Mutations in an antibody Fv designed against UPF0235 protein C0608_04905

Target, UPF0235 protein C0608_04905 from a Deltaproteobacteria bacterium: MPALPPWLTSSPDGLLLSIWAKPRASRTKLAGERDGALAVALAAPPVDGEANAELVKFFSKLLGTPKKNISVAKGATGRSKTLLISGVSEEEALKILTAY

Starting Fv: VH: EVQLLESGGGLVQPGGSLRLSCAASGFTDDNTEESWVRQAPGKGLEWVSAIYVSTGKTYYADSVKGRFTISRDNSKNTLYLQMNSLRAEDTAVYYCAKREIVRLEPDFWGQGTLVTVSS VL: DIVMTQSPDSLAVSLGERATINCKSSQSLKYPNVPGNLLAWYQQKPGQPPKLLIYWADNRASGVPDRFSGSGSGTDFTLTISSLQAEDVAVYYCQQLYSAVRTFGQGTKVEIK

Heavy- and light-chain residues carry the prefixes H: and L:, and target residues carry none. Numbering is sequential along each chain and follows no antibody scheme. Every structure and effect described here was predicted by computer, and none was measured.

The site spanned several target strands and their adjoining loops. H:Y52, H:R99, H:I101, L:A100 and L:R102 surrounded the loop bearing P12 and D13, while CDR-H3 also lay against N69 to S71. CDR-L1 covered T9, S11 and L16, and CDR-L2 met A73 and K74. Each step modified the best design so far, called the parent sequence.

Step 1 combined H:Y52W and H:R99K. The CDR-H2 tyrosine had rested against P12 and hydrogen-bonded to D13, with which the CDR-H3 arginine formed a salt bridge. The variant greatly underperformed in silico and was dropped. Tryptophan kept the packing without the hydrogen bond, and lysine found no stable partner. Depriving D13 of these polar interactions probably explained the loss, although the mutations were not separated.

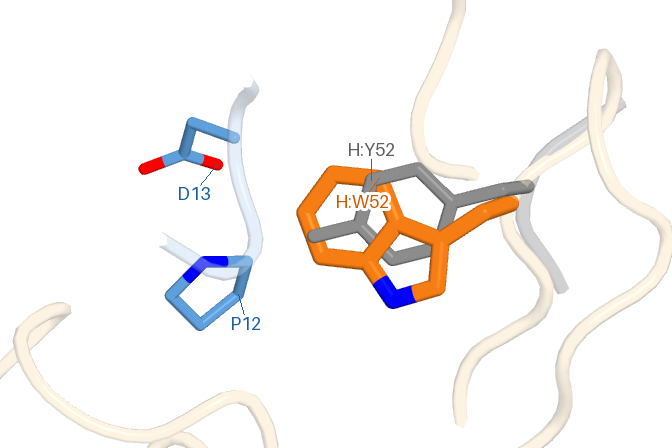
H:Y52W beside P12 and D13, with the old side chain gray, the new one orange and target residues blue. Here and below, any dashes link polar atoms that lie close in one sampled model; the text follows the consensus of the predictions, so the two can differ.

Step 2 introduced H:V102N in CDR-H3, where valine had touched N69, I70 and S71 and hydrogen-bonded to S71 through its backbone. The variant performed about as well as the parent sequence, which was retained. Asparagine added hydrogen bonds to S71, S86 and the backbone of N69 and L84. The cost of removing water from its amide may have offset them.

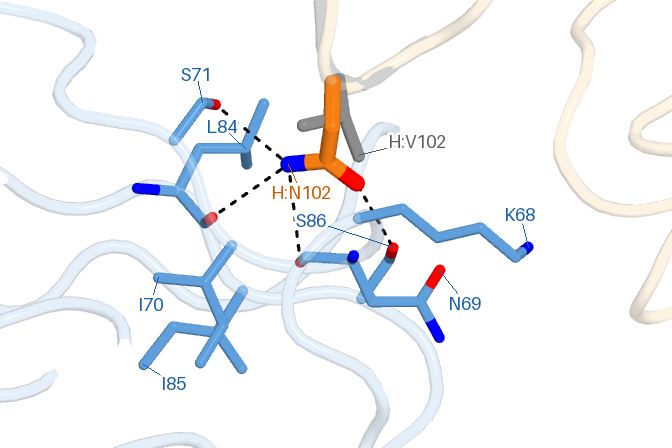
H:V102N with N69, I70, S71, L84 and S86.

Step 3 replaced the same valine with lysine, H:V102K. This design underperformed by a wide margin and was discarded. Lysine lost the contacts with N69 to S71 and lay against K68 instead. A long cationic side chain seemed poorly suited to that positive neighbor, even though H:D30 gained a salt bridge to K68.

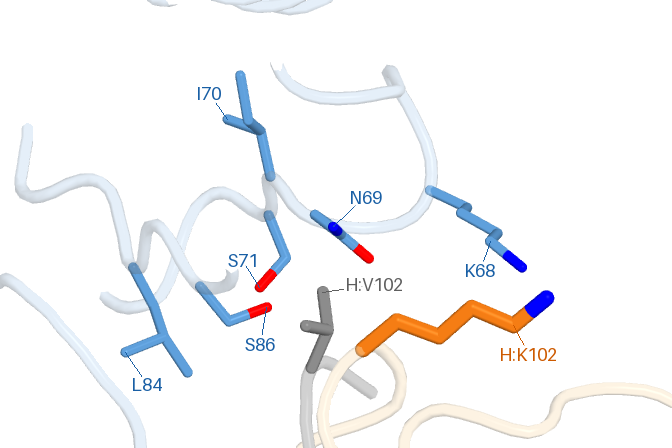
H:V102K with K68, N69, I70 and S71.

Step 4 tested H:I101Y at a CDR-H3 residue that had leaned on D13. The variant fell far short of the parent sequence and was rejected. Its placement on the target could not be predicted reliably, so contacts offered no explanation, though the aromatic ring may have been too bulky.

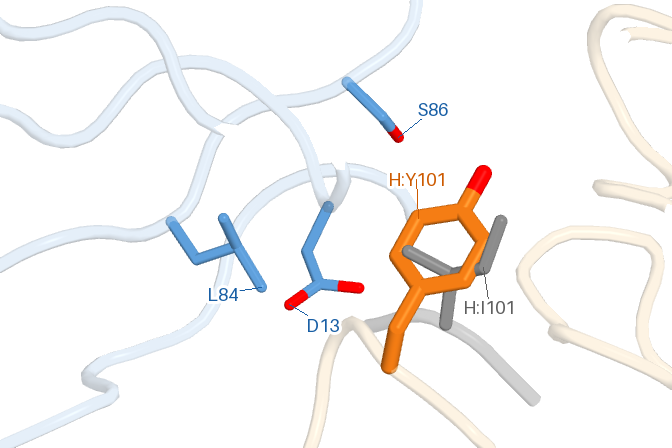
H:I101Y near D13, L84 and S86.

Step 5 combined H:V102H, H:R103Q and L:Y98W. The valine had contacted N69 to S71, the adjacent arginine had no consistent partner, and the CDR-L3 tyrosine only grazed P12. Together they outperformed in silico, giving a new parent sequence. Histidine extended the packing to L84 and I85 and hydrogen-bonded to S71, S86 and the N69 backbone. Nearby, H:D30 paired with K68 and H:N31 switched from S86 to N69, although H:E33 approached the like-charged D13. The other mutated residues gained no contacts, making histidine's polar ring a plausible but unproven source of the gain.

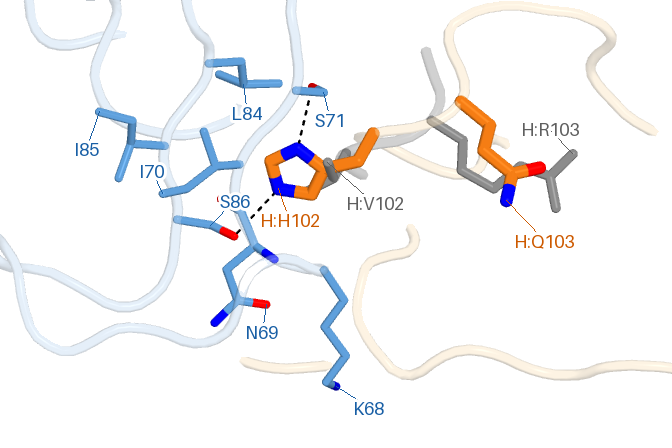
H:V102H and H:R103Q with N69, S71, L84, I85 and S86.

Step 6 paired H:H102L, which removed that ring, with L:P35E at a CDR-L1 proline that had only brushed S18, K74, S80 and T82. Performance was essentially unchanged, and neither mutation was kept. Leucine touched N69 and L84, but its hydrogen bonding was limited to a link from its backbone to S71. The glutamate backbone bonded to T82, so a light-chain gain may have balanced a heavy-chain loss.

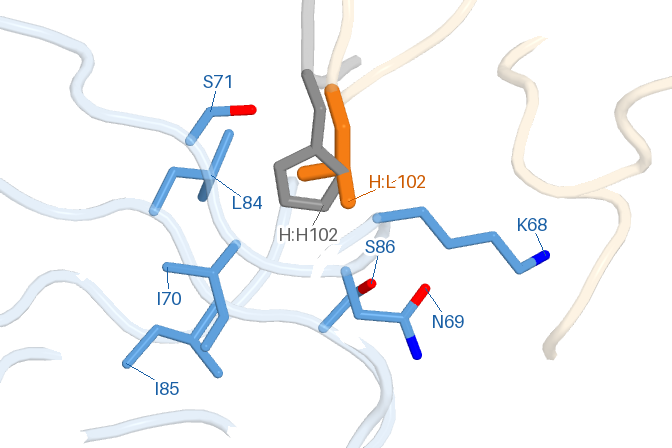
H:H102L with N69, S71, L84 and S86.

Step 7 altered CDR-L1 with L:Y31L, L:V34I and L:G36A. Tyrosine had covered T9, S11 and L16, valine had touched T9 and L16, and glycine had made marginal contact with K74. The variant underperformed and was set aside. Leucine reached only L16, isoleucine exchanged T9 for T82, and alanine added nothing, while L:N33 lost its backbone hydrogen bond to S18. The original loop probably fitted these strands more closely, but no single mutation could be blamed.

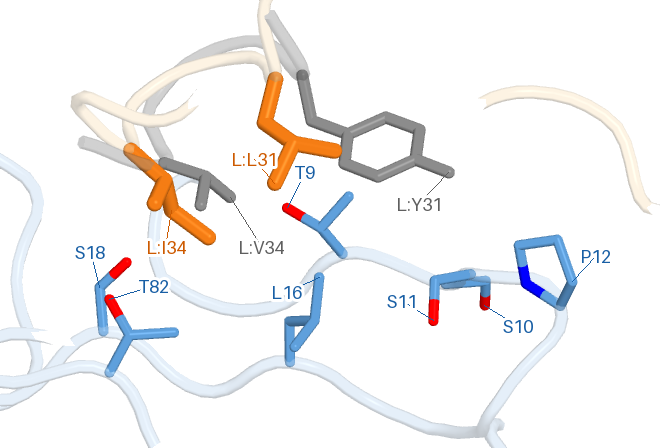
L:V34I and L:Y31L with T9, S11, L16, S18 and T82.

Step 8 made L:P35M alone, at the proline lying loosely over S18, K74, S80 and T82. It outperformed the parent sequence and was carried forward. Methionine settled against K74, S80 and K81, its backbone hydrogen-bonded to T82, and L:N59 gained a bond to the A73 backbone. Replacing proline frees a backbone NH, which together with the longer side chain probably let the loop engage this strand.

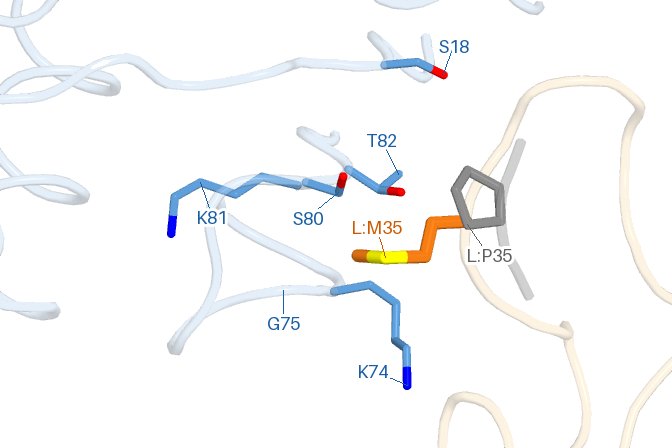
L:P35M with K74, S80, K81 and T82.

In step 9, H:E105D shortened a CDR-H3 side chain that had no lasting target contact. The result was neutral, and the parent sequence stood. Aspartate likewise found no partner. The salt bridge between H:D30 and K68 disappeared, suggesting that it contributed little.

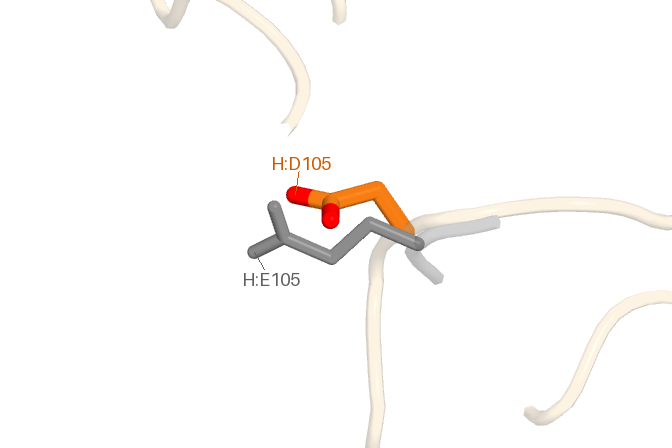
H:E105D, with no target residue close enough to be drawn.

Step 10 applied H:H102K to the histidine nestled between the N69 to S71 and L84 to S86 segments. The variant underperformed in silico, so histidine stayed. Lysine bonded to S71 through its backbone but otherwise touched only K68. As in step 3, lost packing and neighboring positive charges were likely causes.

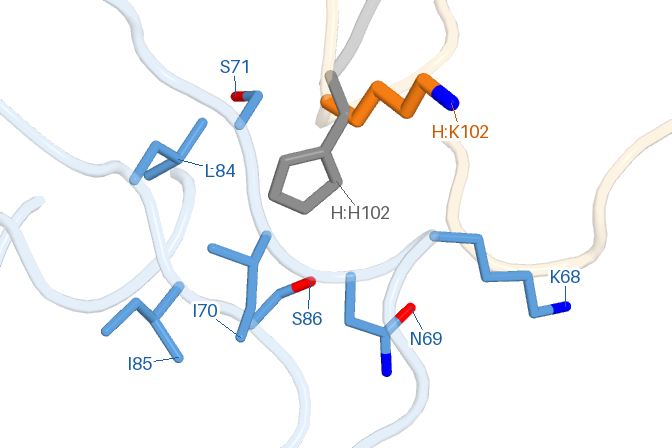
H:H102K with K68, N69, S71, L84 and S86.

Step 11 introduced H:L104P and H:P106K at CDR-H3 positions that had no persistent target contacts in the parent sequence. This pair outperformed that sequence and was adopted. Neither new residue engaged the target, while H:H102 lost I85 and L:N59 lost its bond to A73. The contacts did not explain the gain, and an effect on loop shape remained only a possibility.

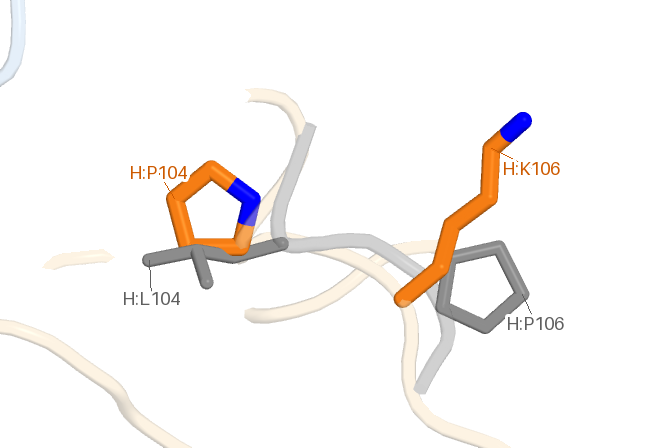
H:L104P and H:P106K, with no target residue close enough to be drawn.

Step 12 examined H:I101L, where isoleucine now touched both D13 and L84. The two designs were comparable, and isoleucine was retained. Leucine kept D13 but lost L84. Taken with step 4, this suggested that a moderate aliphatic size mattered more than exact branching.

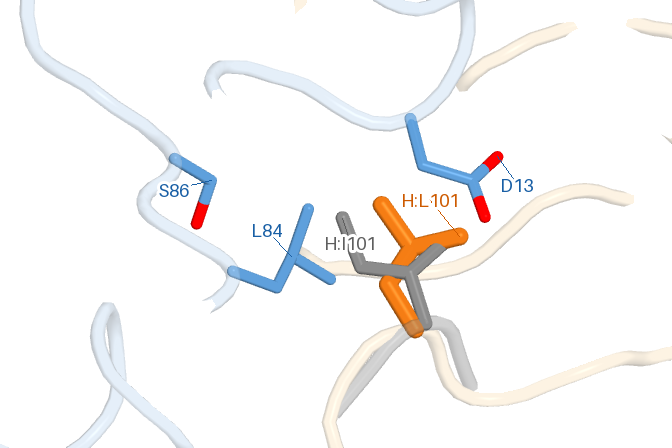
H:I101L near D13, L84 and S86.

Step 13 combined H:H102R with L:D58S. Histidine had hydrogen-bonded to N69, S71 and S86, and the CDR-L2 aspartate had formed a salt bridge with K74. The variant underperformed severely and was not kept. Arginine turned to K68, touching it and bonding to its backbone, while serine offered K74 only a neutral hydrogen bond. The arginine behaved much like the earlier lysines, although the lost salt bridge may also have contributed.

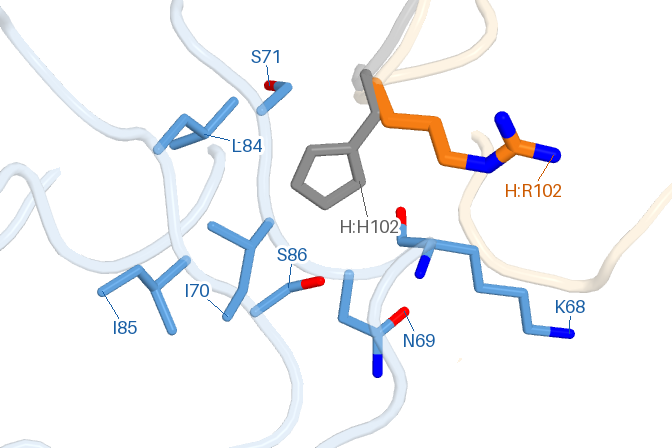
H:H102R with K68, N69, S71 and S86.

Step 14 made L:M35L, where methionine had lain against K74 and S80 with its backbone bonded to T82. No appreciable difference emerged, and methionine remained. Leucine reproduced these contacts, consistent with a position that benefited from a free backbone NH and some packing, without needing methionine specifically.

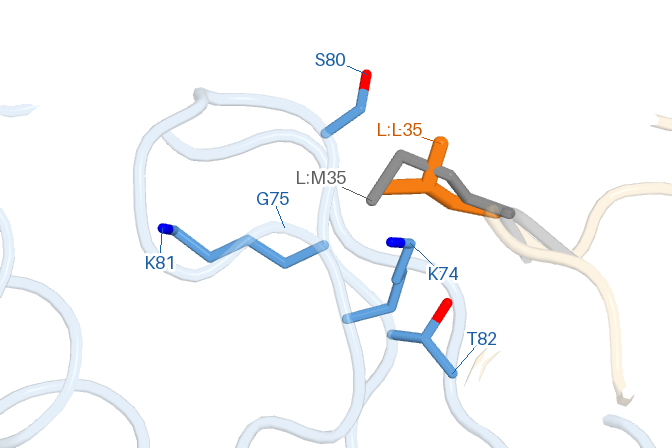
L:M35L with K74, S80 and T82.

Step 15 brought together H:Y52R, H:I101Y and L:G36R. Tyrosine had engaged P12 and D13, isoleucine had contacted D13 and L84, and glycine had skimmed K74. The combination strongly underperformed in silico and was discarded. No dependable arrangement of the complex was obtained. H:I101Y had done the same alone and may have been sufficient here, leaving the effects of the arginines unknown.

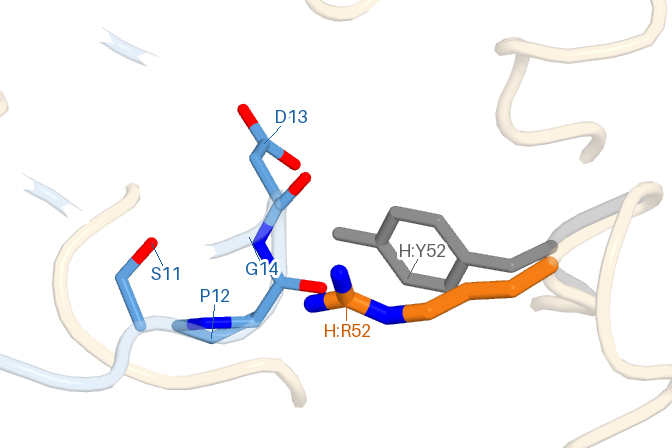
H:Y52R near S11, P12 and D13, with the variant overlaid on the pose of the parent sequence.

Step 16 tested L:N59Q at a CDR-L2 asparagine then hydrogen-bonded to K74. The variant roughly matched the parent sequence and did not replace it. Glutamine bonded to the A73 backbone instead, apparently an even exchange of polar contacts.

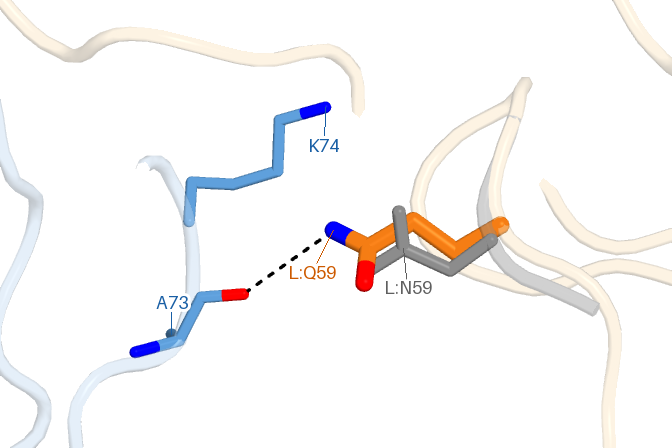
L:N59Q beside A73 and K74.

Step 17 combined H:D29Y, H:H102L and L:M35P. The CDR-H1 aspartate had no regular partner, histidine had linked N69 to S71 with L84 and S86, and methionine had engaged K74, S80 and T82. The design underperformed heavily and was rejected. Tyrosine stayed uninvolved, leucine lacked histidine's side-chain hydrogen bonds, and proline gave up the close packing and the T82 bond. H:N31 also lost N69, and H:I101 lost L84. Reversing step 8 probably accounted for part of the drop and, unlike in step 6, left nothing to offset the leucine.

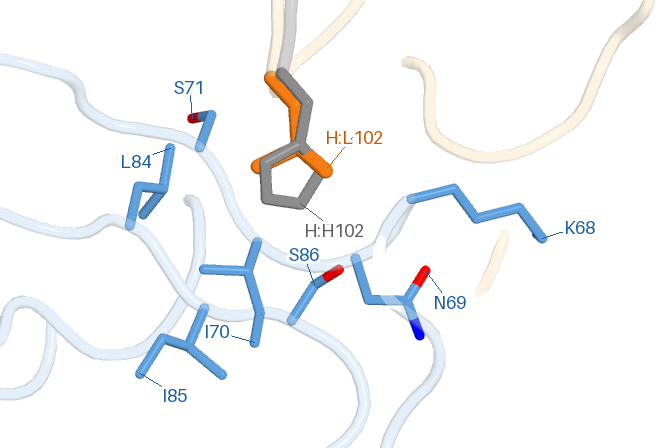
H:H102L with N69, S71, L84 and S86.

Step 18 paired H:H102N with L:N59D, replacing the histidine bonded to N69, S71 and S86 and the asparagine bonded to K74. The variant was on a par with the parent sequence, which was kept. H:N102 preserved the bonds to S71 and S86 but lost L84 and the N69 backbone bond, while L:D59 formed a salt bridge with K74. Either both mutations mattered little or their effects cancelled.

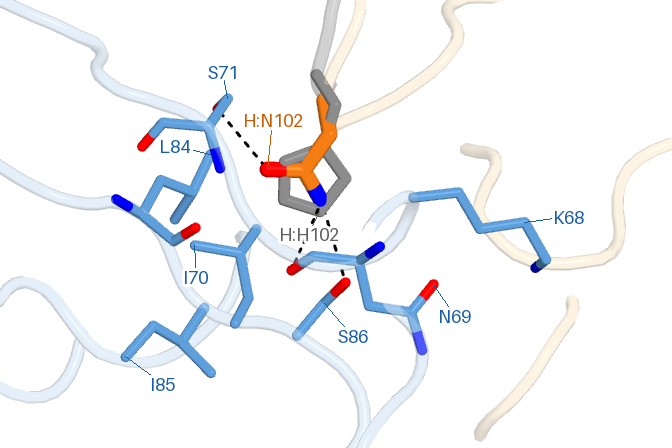
H:H102N with N69, I70, S71 and S86.

The best design overall came from step 11 and carried H:V102H, H:R103Q, H:L104P, H:P106K, L:P35M and L:Y98W. It far outperformed the starting Fv in silico, and its interface was predicted with confidence.

Final Fv: VH: EVQLLESGGGLVQPGGSLRLSCAASGFTDDNTEESWVRQAPGKGLEWVSAIYVSTGKTYYADSVKGRFTISRDNSKNTLYLQMNSLRAEDTAVYYCAKREIHQPEKDFWGQGTLVTVSS VL: DIVMTQSPDSLAVSLGERATINCKSSQSLKYPNVMGNLLAWYQQKPGQPPKLLIYWADNRASGVPDRFSGSGSGTDFTLTISSLQAEDVAVYYCQQLWSAVRTFGQGTKVEIK

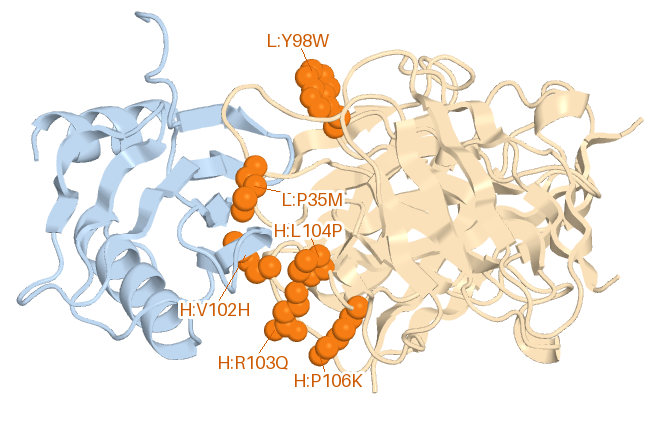
The whole final complex, with the target pale blue, the binder pale orange and side chains that differ from the start as orange spheres.

The predictions favored a binder that surrounded D13 with hydrogen-bond donors and positive charge, supplied by H:Y52, H:R99 and the untested L:R102, with isoleucine or leucine alongside at H:101. At H:102 they favored an uncharged residue able to lie along N69 to S71. The best design used histidine, and asparagine appeared workable. In the light chain they favored methionine or leucine at L:35, with the backbone bonded to T82, and the original L:Y31, L:V34 and L:G36 in the loop covering T9, S11 and L16. K74 was met by aromatic L:W56, acidic L:D58 and a polar residue at L:59. H:P104 and H:K106 were favored as a pair despite lacking direct contacts.

The predictions argued against lysine, and probably arginine, at H:102 beside K68, against tyrosine at H:101 and against proline at L:35. They also disfavored combinations that stripped D13 of polar partners or reduced the coverage of the strands by CDR-L1.